# Fitting a helical minibinder to a MarR-type protein

The surface covered by this binder was largely hydrophobic. It ran along the target's N-terminal helix, continued into the loop that follows, and took in a patch near the C-terminus where leucines sat among charged residues. The target was an HTH marR-type domain-containing protein from Erythrobacteraceae, and the binder was an 87-residue helical minibinder.

Target sequence: MKKILSQFAAAFGQAGIQVFTVEGRIIIHLISNGESRIKELLLASGSSYRGFYLALERLKAKGIVTSELDPHDRRARRIKLTQHDATRKLDELA

Starting binder: SEDRDIAFLILAGSRRFVNKVAKKVEEEMSGELREKAERLVSASYSLIDYMQSKLKRGEEVPKSKFYRLLSLFKELIRLLKIHEAQQ

Computed backbone of the complex, before any changes:
Amino acid sequence: MKKILSQFAAAFGQAGIQVFTVEGRIIIHLISNGESRIKELLLASGSSYRGFYLALERLKAKGIVTSELDPHDRRARRIKLTQHDATRKLDELA
Amino acid sequence: SEDRDIAFLILAGSRRFVNKVAKKVEEEMSGELREKAERLVSASYSLIDYMQSKLKRGEEVPKSKFYRLLSLFKELIRLLKIHEAQQ
């Protein structure tokens, strides 16, 4: 299913039609690539710096993602999806 | 499951995509191009509804249905680009 998600995301991008929120684009990147650094998520989100951090904080507050320091680079944070993911929460991102 | 979550996300995004395309078709397109786009929009909604209904019942949606939906979207995008080139 990850490959199919990527193909739909590519088609939406080719159309220039935004179908996901900033939060949705963060979640799609985490589904496709796993645990990711802030810089990677910012680029994938296609959002301004402030818009990205607001979206990330909303995802953390909802318990959808968690943040922790990279054990090999203390200047970097890693973001990952929590283990408990409700289909209903994902629906709200579109 | 992860695959079910991904399927649900694809369909939510797809419905939003079709909604935005349908609005653009209604507001901006005309003639044969519009008629073709409207048929594809209708087919897309029907397929999305079918697939979402199966997911909500806890049934699996075959990957072939996702590829069919993607094919409909690629054709819609082709029509949108023709329209944009005429503007």

Binder helix 3 lay against the target's N-terminal helix, from M1 to A15. Binder helix 1 shared that surface and also reached the target's I17 to F20 loop and its C-terminal patch around L90. All structures and binding effects here were computed, and would need experiments to confirm them. Each variant was built on the best design so far, called the baseline, and compared with it.

## Helix 1 and the target's C-terminal patch

With A12N, the binder was predicted to rank alongside the baseline. The original alanine on helix 1 only grazed target D91 and A94, whereas the longer asparagine made a hydrogen bond to D91. An amide suits an aspartate, but both groups must give up bonds to water in order to pair, which may have left little net gain. The edit was not kept.

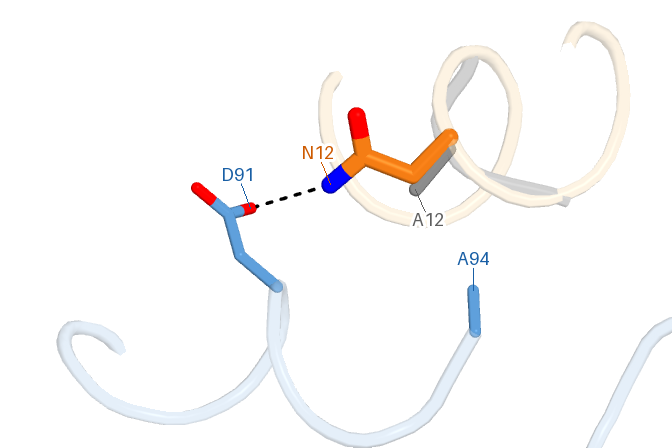
A12N beside target D91 and A94, with the old side chain in gray, the new one in orange and the target's residues in blue. Throughout, dashed lines are the polar contacts of just the one model drawn; some don't hold up in repeat predictions, and the text doesn't count them.

In silico, the affinity of the variant combining D5N and A12N was on par with the baseline. On helix 1, binder D5 had rested against target L90. The neutral N5 instead hydrogen-bonded to target D85 and T87 and lay against T87 and R88, while binder N12 this time only brushed target D91. The hydrogen bond at position 12 therefore seemed easy to lose, and neither edit was carried forward.

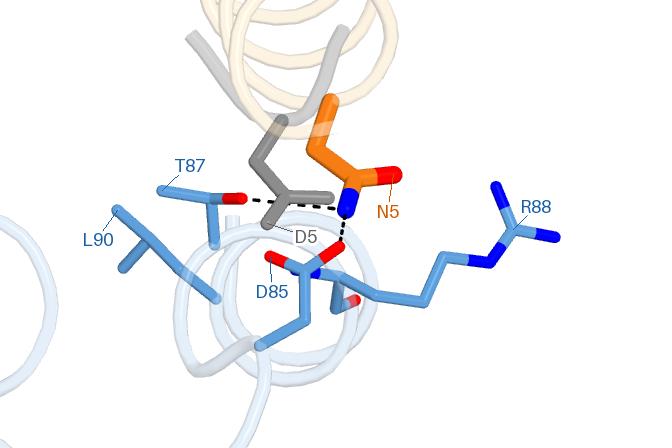
D5N with target D85, T87, R88 and L90.

## Around the rim and beyond it

Next came K20R with F66L, and predicted affinity held steady. On helix 1, arginine did what lysine had done, leaning on target I17 and hydrogen-bonding to the backbone of Q18. On helix 3, leucine kept the phenylalanine's contacts with target M1 and I4 but no longer reached target F8. Binder D5 also lost touch with target L90, and binder L9 with target F20. The interface apparently tolerated this thinning, and the baseline stayed as it was.

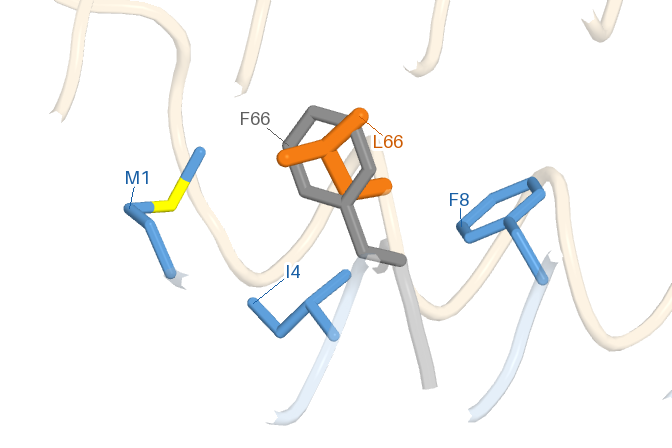
F66L with target M1, I4 and F8.

A12H produced modelled binding equivalent to the baseline's. Where alanine had hardly reached the target, histidine lay against target L90 and hydrogen-bonded to D91. Nearby, binder R4 gained a salt bridge to target D85, and binder D5 traded its contact with target L90 for hydrogen bonds to A86 and T87. Binder R16 stopped resting against target A94. A richer polar network again brought no clear benefit, so alanine stayed.

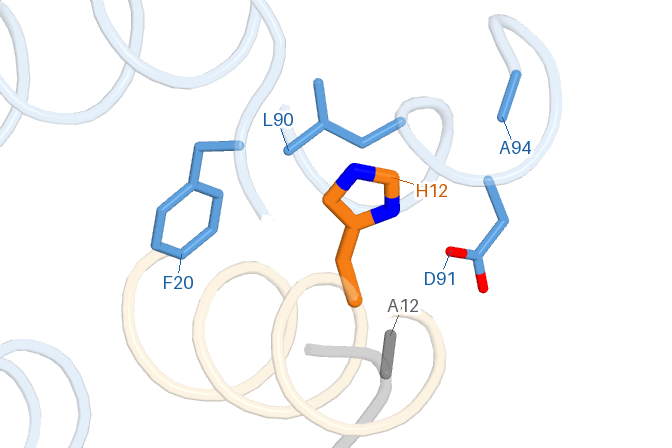
A12H among target F20, L90, D91 and A94.

The K36R variant was no different from the baseline in predicted binding. This position sat on binder helix 2, where neither lysine nor arginine made lasting contact with the target. A swap that preserved the charge away from the interface had little to act on, and it was dropped.

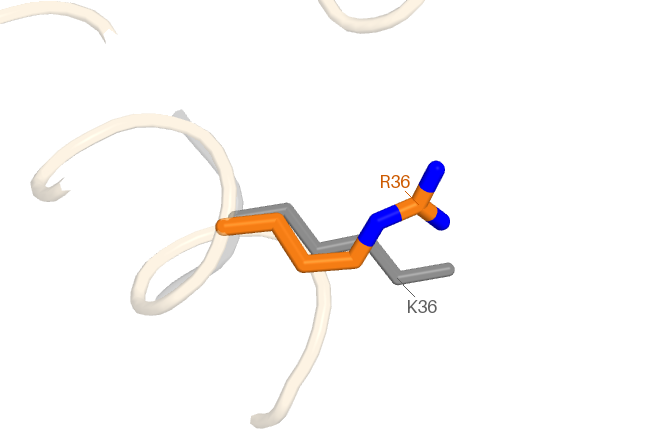
K36R, with no target residue near enough to be drawn.

When the binder took on S14A, its computed engagement with the target was preserved. The helix 1 serine had skimmed target F8 and F12, and alanine skimmed only F12. Target L90 meanwhile changed partners from binder D5 to binder L9. Removing a hydroxyl beside aromatic rings can help, but alanine was perhaps too small to add useful packing. Serine remained in the baseline.

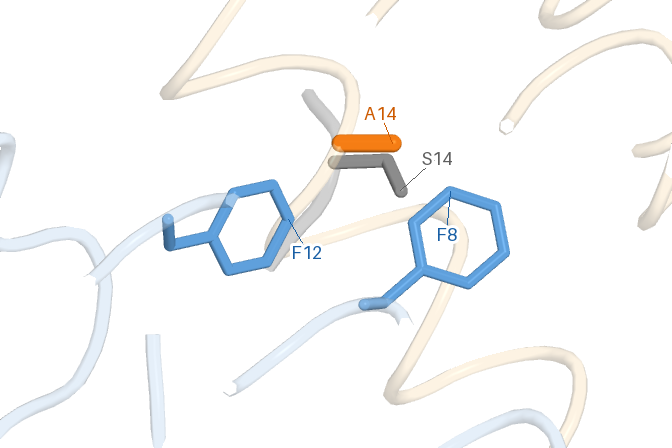
S14A next to target F8 and F12.

With D3E and R16I, both on helix 1, the binder ranked level with the baseline in the predictions. Glutamate kept the aspartate's contact with target M1 and added a hydrogen bond to its backbone. Isoleucine sat against target V19 and A94, as arginine had, but its side chain could not hydrogen-bond to the A94 backbone. Binder D5 parted from target L90, and binder F66 from target F8. Gains and losses may have cancelled, and the pair was not adopted.

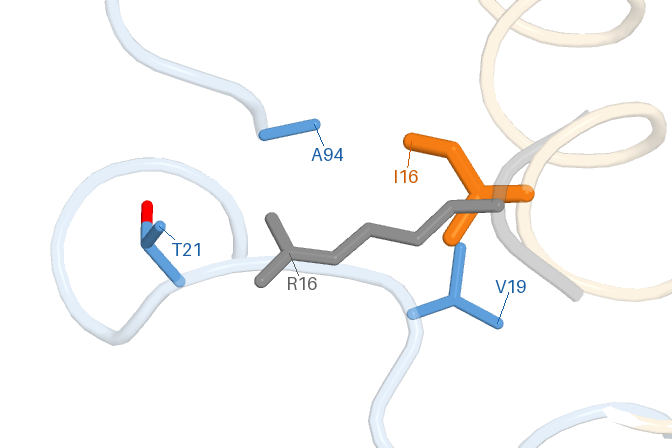
R16I with target V19, T21 and A94.

For the variant carrying F8K and K63D, computed affinity matched the baseline. Binder F8 on helix 1 had touched target T87, while the lysine replacing it came only just within reach of target D91. On helix 3, the shorter, oppositely charged D63 kept contact with target I4 but let go of M1. Binder L9 picked up target L90. Changing the charge at both sites made no clear net difference, and the variant was set aside.

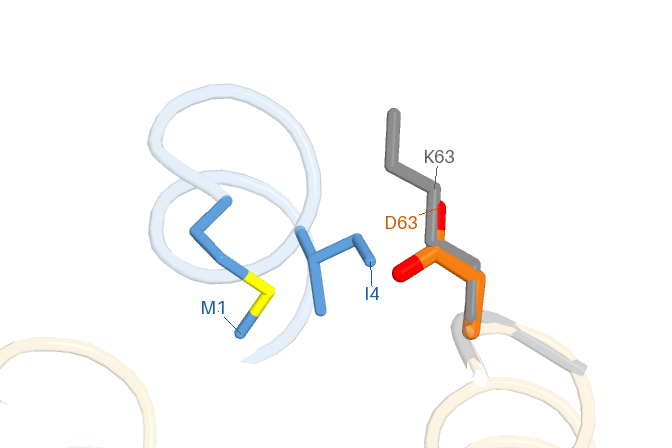
K63D beside target M1 and I4.

E28N followed, and predicted affinity for the target was maintained. Neither glutamate nor asparagine at this helix 1 position engaged the target consistently. Binder K24 did settle against target I17, but that added contact came without a clear advantage, so the baseline was unchanged.

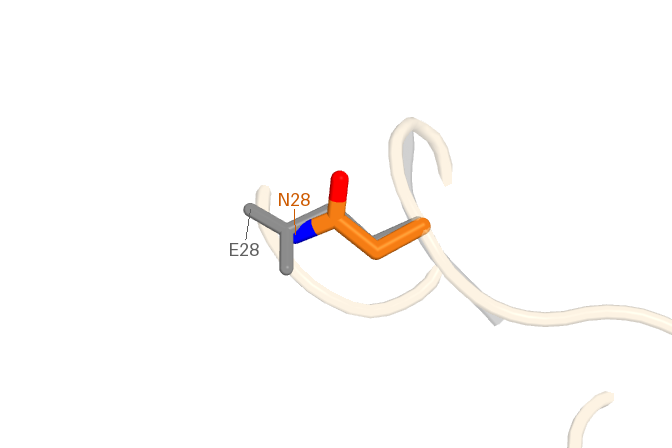
E28N, with no target residue close enough to show.

## Helix 3 and the target's N-terminal helix

F73T gave about the same modelled binding as the baseline. The binder's phenylalanine had nestled against target F8 and F12, and the much smaller threonine reached only F12. Binder F66 also lost target F8, and binder I77 lost target Q14. Taking a ring out of an aromatic cluster would usually be costly, and the contacts did not explain why it was tolerated here. Phenylalanine was retained.

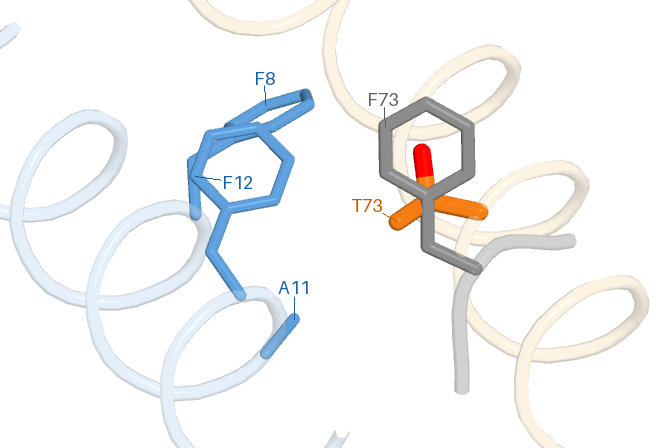
F73T facing target F8, A11 and F12.

The Y67A variant was predicted to bind about as well as the baseline. Tyrosine had leaned on target I4, whereas alanine had no persistent partner, and binder K63 slipped away from target M1. Cutting a side chain back to alanine shows roughly what it contributed, and in this setting the tyrosine seemed to contribute little. The edit was not kept.

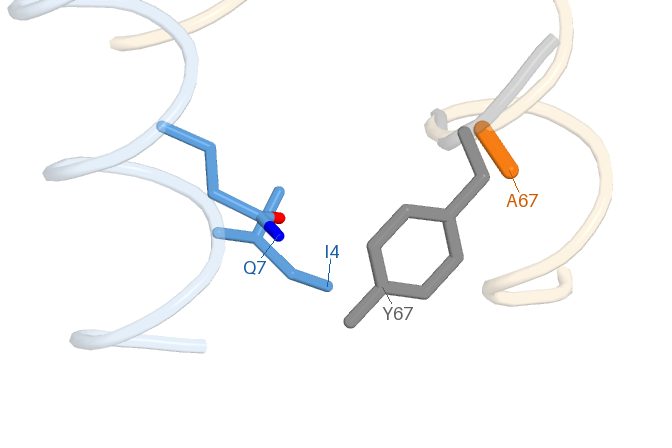
Y67A near target I4 and Q7.

## The target's loop and its neighboring helices

When the binder took on F8K and R16I together, its predicted engagement with the target was enhanced. Binder position 8 switched from target T87 to L90, a leucine that the hydrocarbon stem of a lysine can lie against. Binder I16 kept the contacts with target V19 and A94 while giving up arginine's hydrogen bond to the A94 backbone. Binder L9 gained target L90 and lost I28, while binder D5 and I6 lost target L90 and K2, respectively.

A compact hydrophobic residue plausibly suited the valine and alanine facing position 16. However, each edit had already appeared with a different partner to no clear effect, and neither was tried alone, so the credit belonged to the pair. This variant became the baseline.

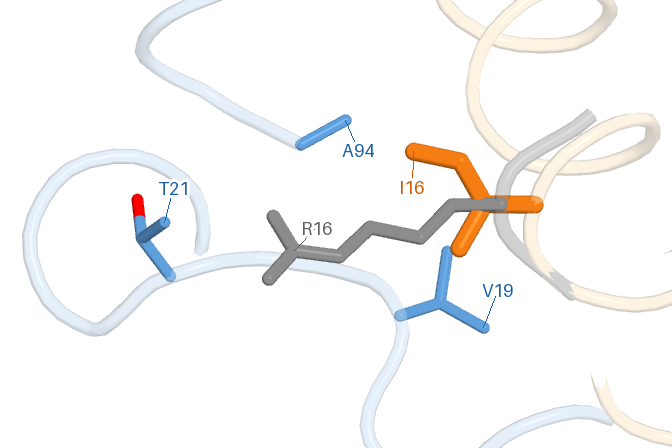
R16I alongside target V19, T21 and A94.

With K8M and I77T, the binder was expected to rank alongside this new baseline. Methionine lost the lysine's contact with target L90 and found no stable replacement. On helix 3, isoleucine had covered target A11, Q14 and A15, while threonine touched only A15. The result suggested that neither the lysine's contact nor the isoleucine's full reach was essential. Binder K8 and I77 both stayed.

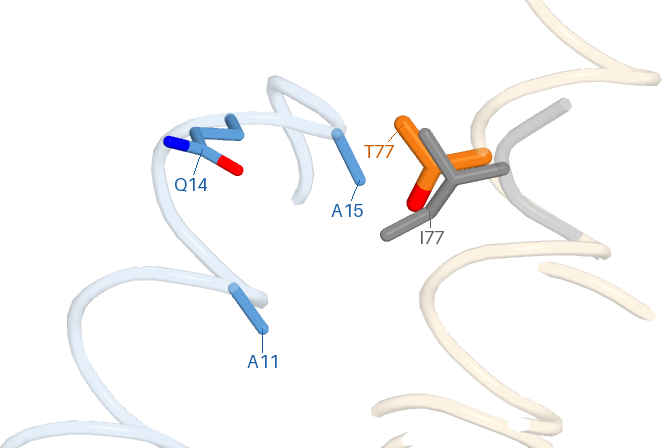
I77T opposite target A11, Q14 and A15.

In silico, the L9R variant's affinity improved over the baseline. The helix 1 leucine had sat among target L5, F20, L90 and L93. Arginine gave up L5 and F20, kept L90 and L93, and formed a salt bridge with target D91. Binder E2 also gained a salt bridge to target K89, while binder K8 lost target L90 and binder I16 lost target A94.

Putting a charge among hydrophobic residues is often harmful, but this patch offered leucines for arginine's stem and an aspartate for its tip. That double fit probably explained the gain, perhaps helped by the new pairing at binder E2. L9R joined F8K and R16I in the baseline.

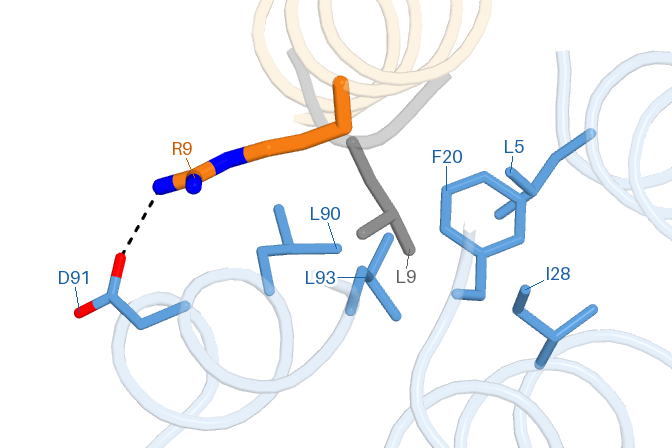
L9R with target L5, F20, I28, L90, D91 and L93.

## Across helices 1 and 3

R9M was then paired with Y67W, and predicted affinity worsened. Methionine made contact with target I31, K89, L90 and L93, but could not form the salt bridge to D91. Tryptophan lay against target I4 and Q7 without the hydrogen bond to Q7 that tyrosine made in this baseline. Binder D5 gained target A86, and binder I6 gained target K2 and I31. However, binder E2 lost its salt bridge to target K89, and binder K81 its hydrogen bond to the target's Q14 backbone.

The added packing apparently did not make up for the lost polar pairings. That was consistent with a role for binder R9, although the two edits could not be judged separately. Neither was kept.

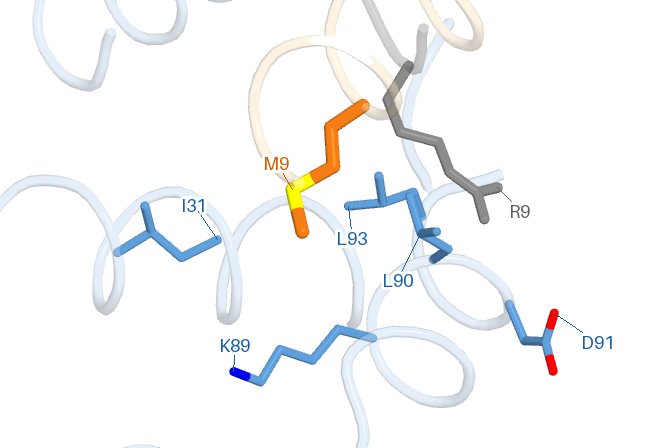
R9M with target I31, K89, L90, D91 and L93.

V21H with I77N produced far looser modelled binding than the baseline. On helix 1, histidine made fuller contact with target I17, which valine had only grazed. On helix 3, asparagine replaced isoleucine's packing against target A11 and A15 with hydrogen bonds to Q14 and the A11 backbone. Binder F17 lost target A15, and binder K81 lost its bond to the target's Q14 backbone.

Both edits placed polar groups against nonpolar side chains, where shedding water may have cost more than the new bonds returned. Threonine had been tolerated at position 77 in an earlier variant, though, so polarity there was not a sufficient explanation. The cause could have been asparagine's particular shape and chemistry, the histidine, or both. The variant was discarded.

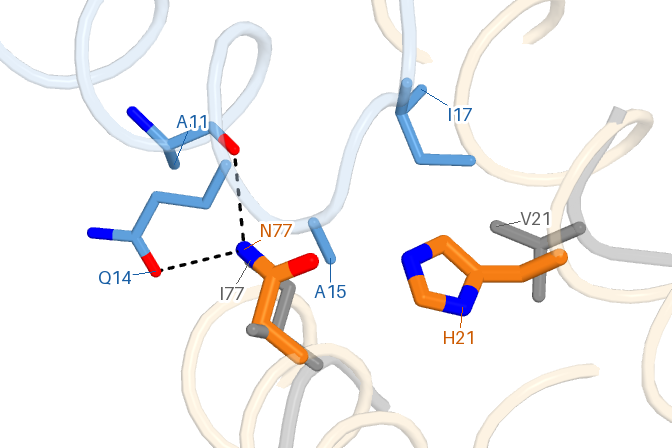
I77N and V21H with target A11, Q14, A15 and I17.

## The interface as a whole

The best design carried F8K, L9R and R16I. It ranked far above the starting binder in predicted binding, and its interface was modelled with confidence.

Final binder: SEDRDIAKRILAGSRIFVNKVAKKVEEEMSGELREKAERLVSASYSLIDYMQSKLKRGEEVPKSKFYRLLSLFKELIRLLKIHEAQQ

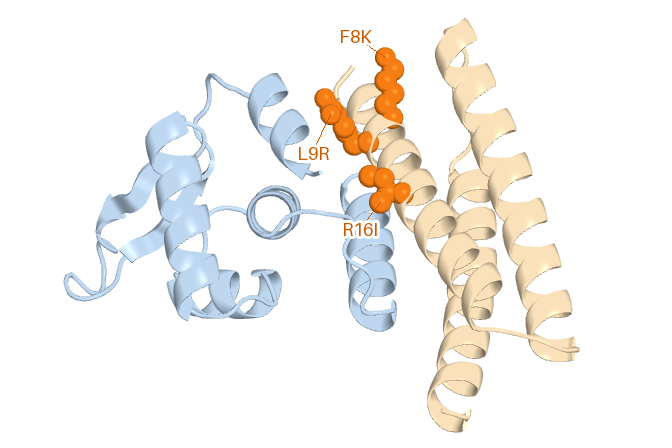
The final complex, with the target in pale blue, the binder in pale orange and the side chains that differ from the start as orange spheres.

The predictions favored a hydrophobic face against the target's N-terminal helix and loop. Binder I6, I10 and F17 supplied it from helix 1, and F66, L69, L70, F73 and I77 from helix 3. Smaller residues were tolerated at binder positions 66, 67, 73 and 77 in separate variants, while I6, I10, F17, L69 and L70 were never edited, so their importance was inferred from contacts alone.

The clearest preference was for arginine at binder position 9, long enough to lie along target L90 and L93 and charged to pair with D91. Lysine at binder position 8 and a compact, hydrophobic isoleucine at 16 were favored as a pair. Around the edges, the best model had binder E2 paired with target K2 and K89, and binder K20, Y67 and K81 hydrogen-bonded to target Q18, Q7 and Q14, respectively.

Extra hydrogen bonds from binder positions 5 and 12 brought no predicted gain, nor did edits away from the interface. The combinations to avoid, according to the predictions, were methionine at 9 with tryptophan at 67 and, above all, histidine at 21 with asparagine at 77, facing the nonpolar stretch formed by target A11, A15 and I17.